The target is a restriction endonuclease type IV Mrr domain-containing protein from Clostridium perfringens.

Target sequence: MDDLDDRDFEIFCAEVFKKQGFKVFLTQETGDYGRDLIINDNIYVECKKFDENNSVGRPILQKLLGAMDMFNIEKGIVITTGKYSNTAKEAAKMSGKLILWDSKDLFKFLMADKKKAQKMIYR

Starting nanobody, numbered sequentially along the chain: QVQLVESGGGLVQAGDSLRLSCAASGRTFSTALTGWFRQALGKEREFVAVIFDIIRIMYYTDSVKGRFTISRDNAKNTVYLQMNSLKPEDTAVYYCARSTSGDILAFLAGLGIDYWGQGTQVTVSS

The predicted pose of the binder on its target:
């Protein structure tokens, strides 16, 4: 079919991280504590396939931060095909634990060499 | 089996526009890449454009940026290359290409391509 769904985006993100040399665990489609990928066993990723003008809000970040706190995870990444609200950006800045990516950021990561890709995650 | 059929090539004058079409039979895969390559007489086949539909990103070789636009009609399973402000150096056989691996770097190098179209000639006279 011609439509791509949320799971397709999660798989795409997983493949991008695998290509860059990261260990990737793709979680089950449902009920997995507000994270879609686990990178190198210690980074949680949430993937949100949104229409271009839709924004990821603070609640999505809070869900990921909650999962991170539950499992003592200090770094998380949110990746969206949409945008981020100002309140989401503020929450990420205050937390200091989240990297927020849109499609352009994900594409830069995809096209980077592996050393650059590591620095984008671990700087 | 996937088949790729290009159309829309022809002979035009410098500054003209053409739109190439690549009609595909078969399924869309989440990691699939579809794009365009070209081969001028006596030269190696080179990357022109690719579309990442899942993230709405289009990527182009430098010499065509701002002049060419790749797009997709999912209902028709067809990828287009709109070529504006054509130059004599754009003269080539244009090939549609599809890879199911999702390996972007291999794709840009013309490697790991699972399906090639037959090619359509574009000739731009001065």
């Amino acid at each position: 079919m011609d439509d791509l769904d949320d799971r397709d985006f999660e798989i795409f993100c997983a493949e991008v991280f695998k290509k860059q040399g990261f260990k990737v665990f793709l979680t089950q489609e449902t009920g997995d504590y507000g994270r879609d990928l686990i990178i190198n066993d210690n980074i949680y990723v949430e993937c949100k396939k949104f229409d271009e003008n839709n924004s990821v809000g603070r609640p999505i970040l809070q869900k990921l931060l909650g999962a991170m706190d539950m499992f003592n995870i200090e770094k998380g990444i949110v990746i969206t095909t949409g945008k981020y609200s100002n309140t989401a950006k503020e929450a990420a800045k205050m937390s200091g634990k989240l990297i927020l990516w849109d499609s352009k950021d994900l594409f830069k990561f995809l096209m980077a060499d592996k050393k650059k890709a590591q620095k984008m995650i671990y700087r | 089996q996937v088949q790729l059929v290009e159309s829309g090539g022809g002979l035009v004058q410098a500054g003209d526009s053409l739109r190439l079409s690549c009609a595909a039979s078969g399924r869309t895969f989440s990691t699939a890449l579809t794009g365009w390559f070209r081969q001028a007489l006596g030269k190696e086949r080179e990357f022109v454009a690719v579309i990442f539909d899942i993230i709405r990103i289009m990527y182009y070789t430098d010499s065509v940026k701002g002049r060419f636009t790749i797009s997709r009609d999912n209902a028709k399973n067809t990828v287009y290359l709109q070529m504006n402000s054509l130059k004599p150096e754009d003269t080539a056989v244009y090939y549609c290409a599809r890879s199911t691996s999702g390996d972007i770097l291999a794709f840009l190098a013309g490697l790991g391509i699972d399906y090639w179209g037959q090619g359509t000639q574009v000739t731009v006279s001065s």

All structures and outcomes here were computed, not measured, with each effect judged by comparing predicted interfaces.

The first trial, S30R in CDR1, ranked about level with the starting design, which remained the template, the best design so far. The binder's Ser30 had rested against the target's Asp8. Arginine formed a salt bridge with that acid and reached Leu4, but the binder's Ile54 lost the target's Lys49. A plausible charge pair brought no net gain here.

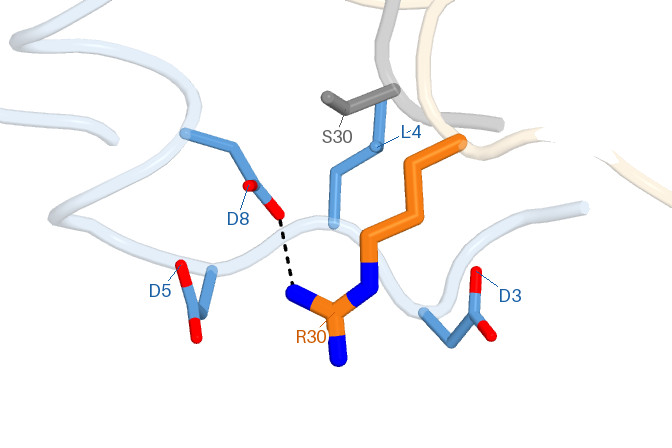
S30R near the target's Leu4 and Asp8, with the old binder laid onto the new pose, the old side chain gray, the new one orange and target residues blue. The close-ups each come from a single predicted structure, whose polar contacts are dashed; some don't hold up in repeat predictions, and the text doesn't count them.

F52W+I104K ranked far worse and was dropped. The binder's Phe52 in CDR2 and Ile104 in CDR3 had met the target's Phe107 and Leu110, respectively, on a hydrophobic helix face. The mutant could not be placed with confidence, so its contacts are unknown. A bulkier ring, a charge among nonpolar groups, or both may have been responsible.

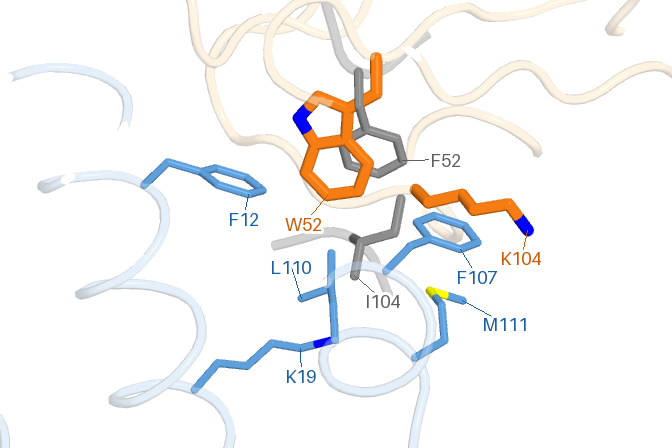
F52W+I104K with the target's Phe107, Leu110 and Met111.

Predicted binding was weaker with T28Y+R56K, and the template stood. Position 28 in CDR1 made no consistent contact as either residue. In CDR2, Arg56 had hydrogen-bonded to the backbone of the target's Phe50 and Thr81 and lain against Glu52, whereas lysine only grazed Asp51 and Glu52. Lysine keeps the charge but lacks arginine's broad array of hydrogen-bond donors, which may explain the loss, although the mutations were not separated.

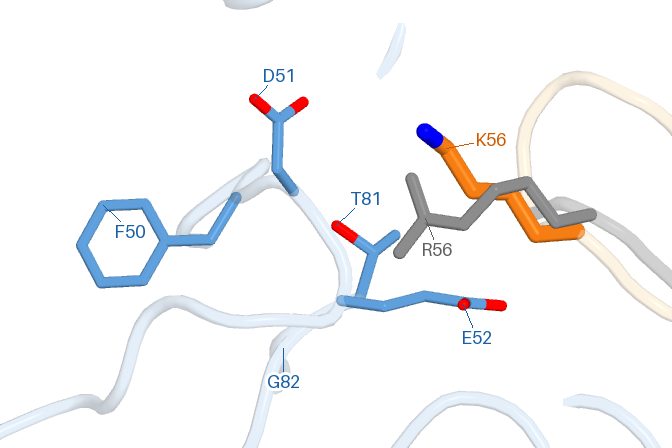
R56K beside the target's Phe50, Asp51, Glu52 and Thr81.

I57L+I104V ranked worse and was discarded. In CDR2, Leu57 kept the target's Phe107 but gave up Ile57's contact with Ser103, while Val104 added Phe107 to its Leu110 contact. The binder's Ile54 and Tyr59 also lost the target's Leu4 and Met111, respectively. Both mutations preserved hydrophobicity, so shape probably mattered.

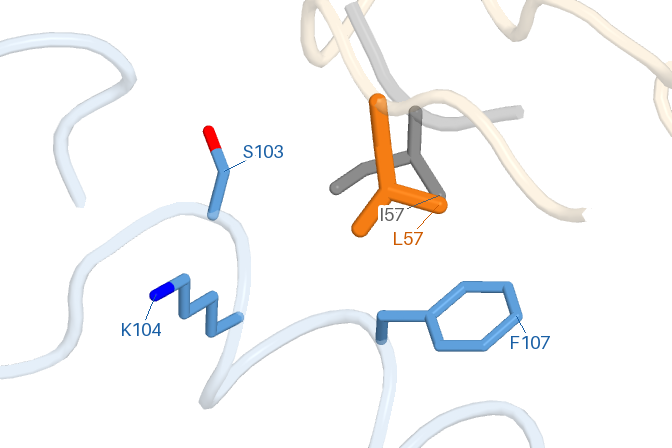
I57L next to the target's Ser103, Lys104 and Phe107.

With G102V in CDR3, predicted binding was stronger, and this became the template. Glycine had made no lasting contact, whereas valine touched the target's Phe12, Glu15, Val16, Lys19 and Leu110. It appears to have filled a vacant, largely nonpolar spot between two helices. The binder's framework Arg72 also gained a salt bridge with the target's Asp3, although CDR2 lost two hydrogen bonds.

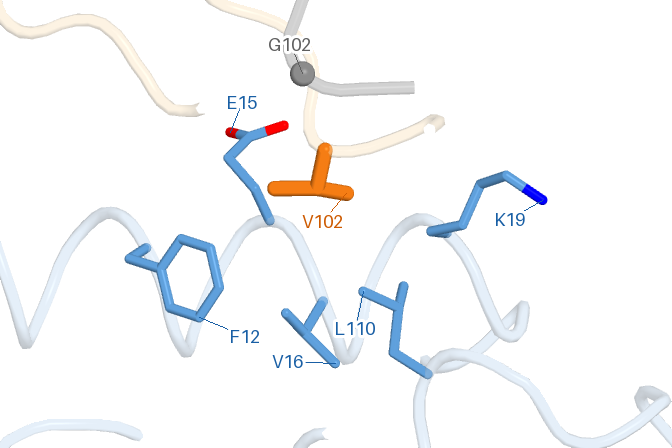
G102V among the target's Phe12, Glu15, Val16, Lys19 and Leu110.

I55Y in CDR2 ranked far worse and was not kept. Isoleucine had touched the target's Phe12, and tyrosine added Phe9 and Leu106, while the binder's Ile54 and Asn74 lost the target's Lys49 and Asp2, respectively. These contacts do not explain so large a drop. Perhaps the ring crowded the site or buried its hydroxyl without a partner.

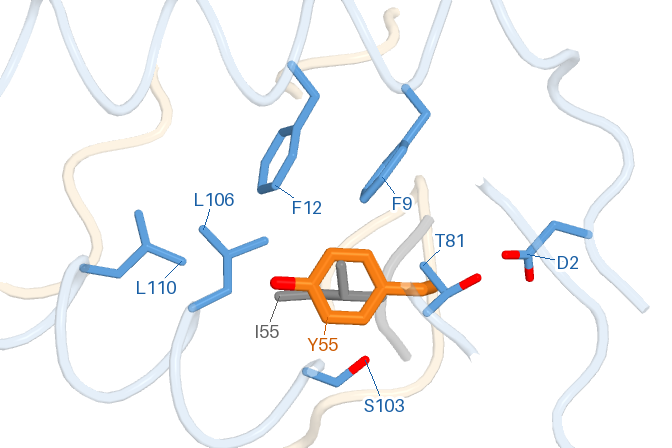
I55Y with the target's Phe9, Phe12 and Leu106.

A32F+I104L ranked better and was carried forward. In CDR1, Ala32 had no stable contact, but phenylalanine lay against the target's Ile11 and Phe12. In CDR3, Leu104 retained the target's Met111, which Ile104 touched in this template, and added Phe107. Both mutations covered more hydrophobic surface, so either or both could account for the gain.

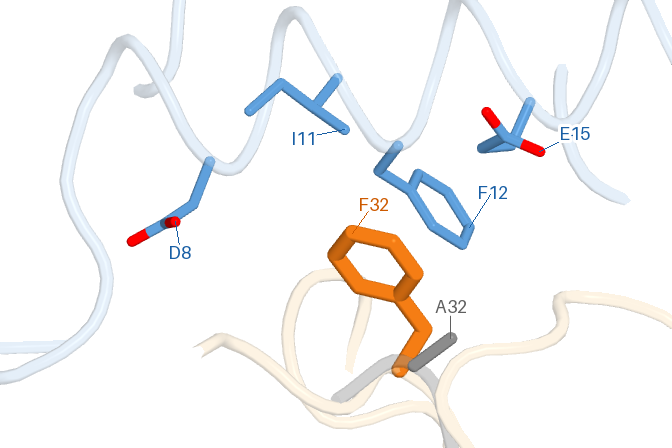
A32F beside the target's Ile11 and Phe12.

F52Q+D53L, both in CDR2, made predicted binding far weaker and was set aside. The binder's Phe52 had by then spanned the target's Phe12, Phe107 and Leu110, and glutamine kept only Phe12. Leu53, like the aspartate before it, merely brushed the target's N-terminal end. A polar amide may suit this oily patch poorly, but losing Asp53 could also have contributed.

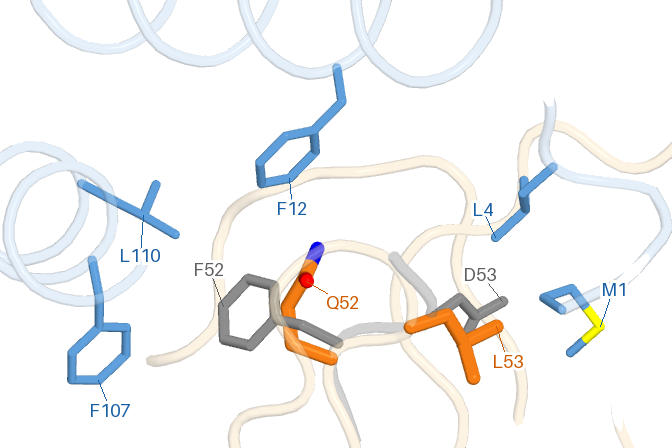
F52Q+D53L near the target's Leu4, Phe12, Phe107 and Leu110.

D53Y alone ranked worse, leaving the template unchanged. Both side chains only skimmed the target's Leu4, and the binder even gained contacts through Ile54 and Arg56, so the interface offers no clear explanation. Asp53 may help hold CDR2 in shape, which would also fit the preceding trial.

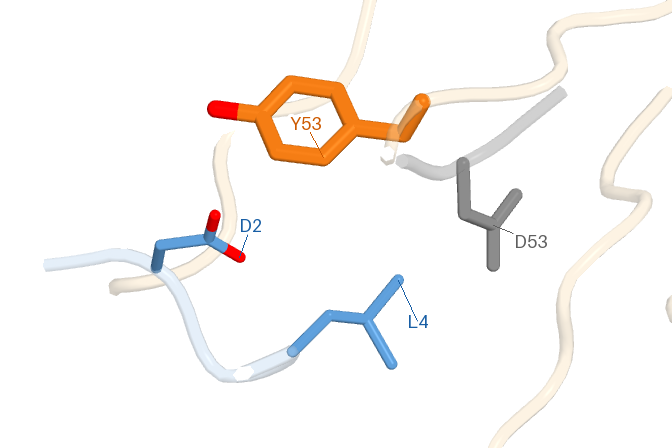
D53Y near the target's Asp2 and Leu4.

Predicted binding weakened with S30M+F32E, which was rejected. The binder's Ser30 had hydrogen-bonded to the target's Asp8, while methionine only leaned against it. Glu32 lost the phenylalanine's contacts with the target's Ile11 and Phe12, and the pose shifted. A carboxylate seems a poor match for a nonpolar patch flanked by acids, though the lost hydrogen bond may share the blame.

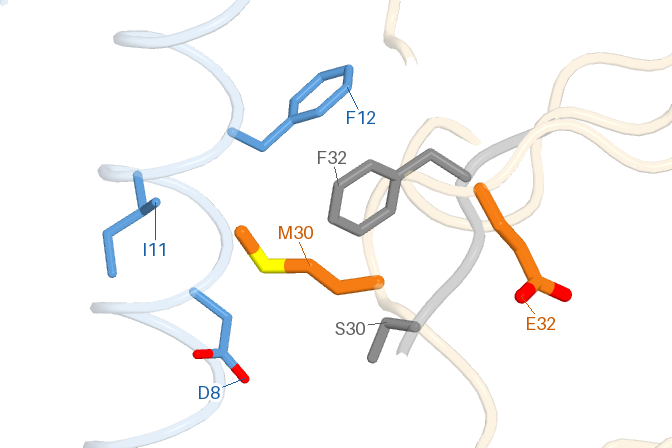
S30M+F32E with the target's Asp8, Ile11 and Phe12, the old binder laid onto the new pose.

S30R+F52V ranked better and became the template. Arg30 replaced serine's hydrogen bond to the target's Asp8 with a salt bridge and also touched Leu4 and Ile11. Val52, like the earlier glutamine, kept only the target's Phe12, but it remained nonpolar. The binder's Ile55 and Arg56 regained hydrogen bonds to the target's Ser103 and Phe50, respectively. The smaller residue may have let CDR2 settle, yet S30R had been tested alone only on an earlier template, so neither mutation can take sole credit.

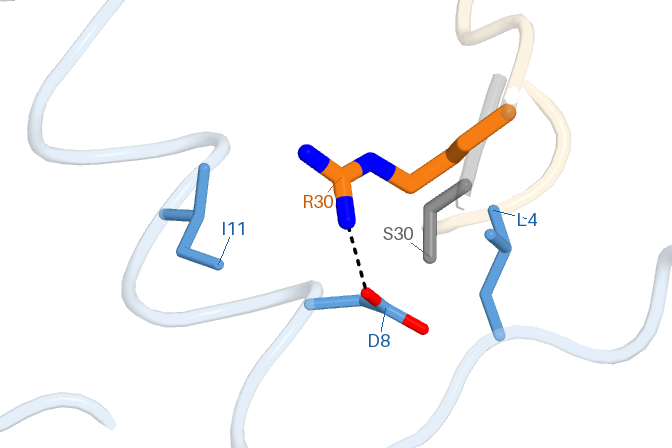
S30R against the target's Leu4, Asp8 and Ile11.

I54L+R56T, in CDR2, ranked worse and was not adopted. Leu54 kept the target's Asp8, Phe9 and Phe12 but lost Leu4 and Lys49. Thr56 made no sustained contact, presumably being too short to reach the target backbone at Phe50 and Thr81. This echoed the trial containing R56K, although the altered shape at position 54 may also have cost something.

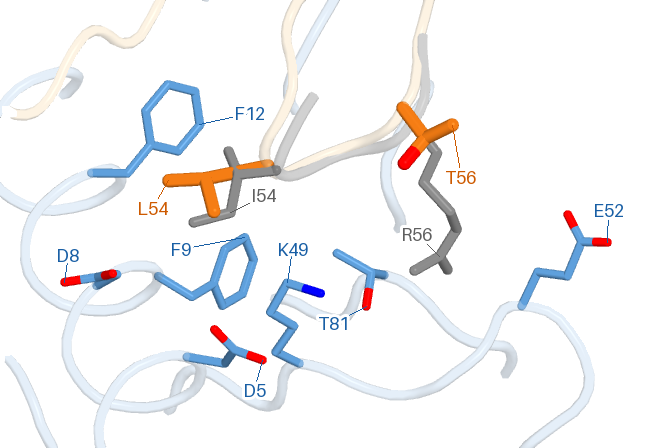
I54L+R56T with the target's Phe9, Phe12, Lys49, Glu52 and Thr81.

L105S in CDR3 left predicted binding essentially unchanged, and the template stayed. Leucine had touched the target's Met111, whereas serine hardly reached Lys19. The binder also lost Asp103's salt bridge to Lys19 and Leu108's contact with Met111, while its Phe32 and Ile55 gained hydrophobic contacts. Either these changes balanced, or this part of CDR3 contributed little.

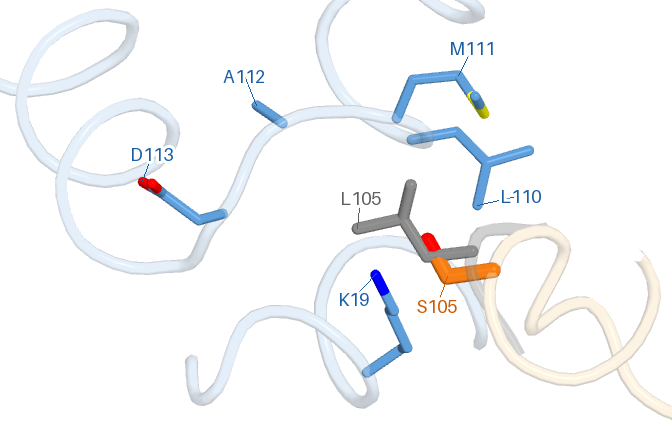
L105S near the target's Lys19 and Met111.

I54Y+V102K ranked far worse and was abandoned. The binder's Ile54 had nestled among the target's Leu4, Asp8, Phe9, Phe12 and Lys49, and Val102 against Phe12, Glu15 and Val16. No reliable pose emerged for the mutant. Tyrosine may have been too large for the first site, and lysine, despite the nearby Glu15, too polar for the second.

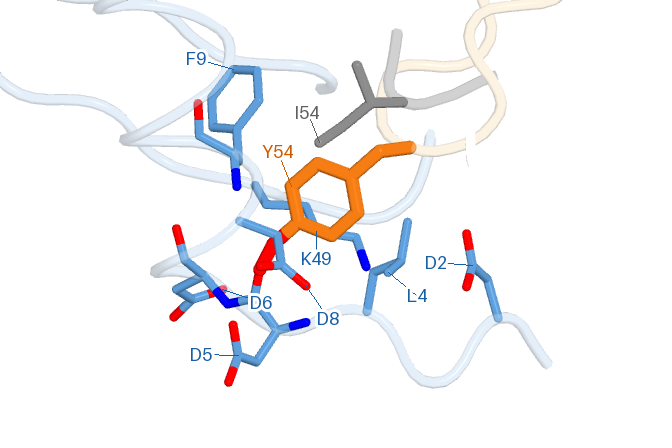
I54Y with the target's Leu4, Asp8, Phe9 and Lys49.

F29S+L105H ranked about the same as the template and did not replace it. Position 29 in CDR1 had no regular target contact before or after. His105 kept leucine's contact with the target's Met111 and added a hydrogen bond to its backbone, but the binder's Asp103 and Leu108 lost the same contacts as with L105S. Position 105 again appeared tolerant.

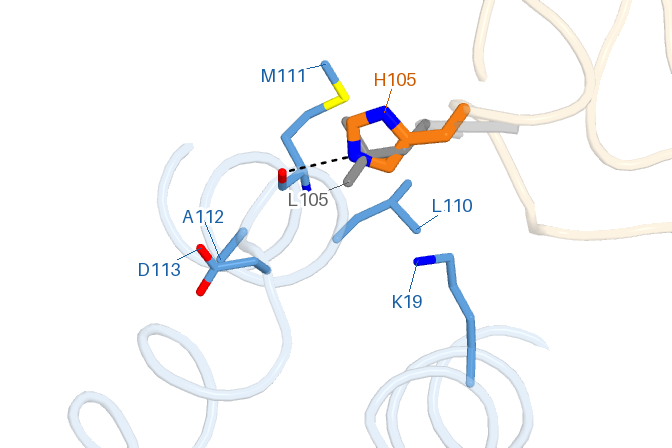
L105H beside the target's Lys19, Met111 and Ala112.

The best design overall carried S30R+A32F+F52V+G102V+I104L. It ranked far better than the starting nanobody, and its interface was predicted with confidence.

Final sequence: QVQLVESGGGLVQAGDSLRLSCAASGRTFRTFLTGWFRQALGKEREFVAVIVDIIRIMYYTDSVKGRFTISRDNAKNTVYLQMNSLKPEDTAVYYCARSTSVDLLAFLAGLGIDYWGQGTQVTVSS

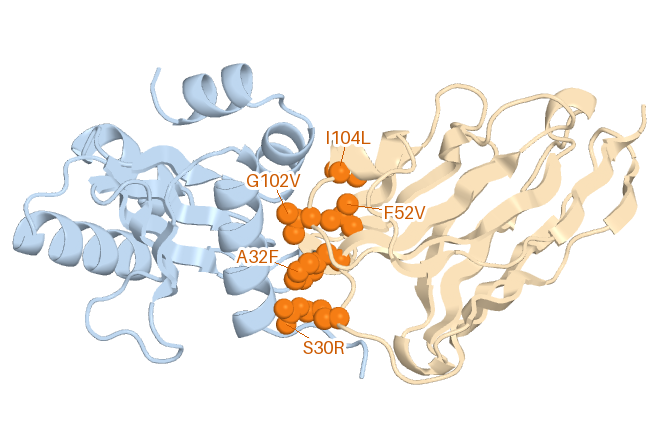
The whole final complex, with the target pale blue, the binder pale orange and side chains that differ from the start as orange spheres.

The predictions favor a binder that covers the target's hydrophobic helix faces with well-fitted nonpolar side chains. Around the target's Phe12, that means valine at binder position 102, the one gain isolated by a single mutation, along with Phe32, Val52 and Ile54. The target's Phe107 and Met111 are covered by the binder's Ile55, Ile57, Tyr59 and Leu104.

Polar contacts frame this core. The favored design has Arg56 reaching the target backbone at Phe50 and Thr81, and Arg30 pairing with the target's Asp8, although that pair alone did not help the starting design. Binder Asp53 seems worth keeping despite its scant contact, while positions 29 and 105 appear permissive.

The predictions argue against tyrosine at binder positions 53 and 55. Less certainly, because the mutations came in pairs, they disfavor larger rings at 52 and 54, glutamine at 52, charges at 32, 102 and 104, and replacing Arg56. Extra contacts alone did not ensure stronger predicted binding, and size and polarity appeared to need matching to each site.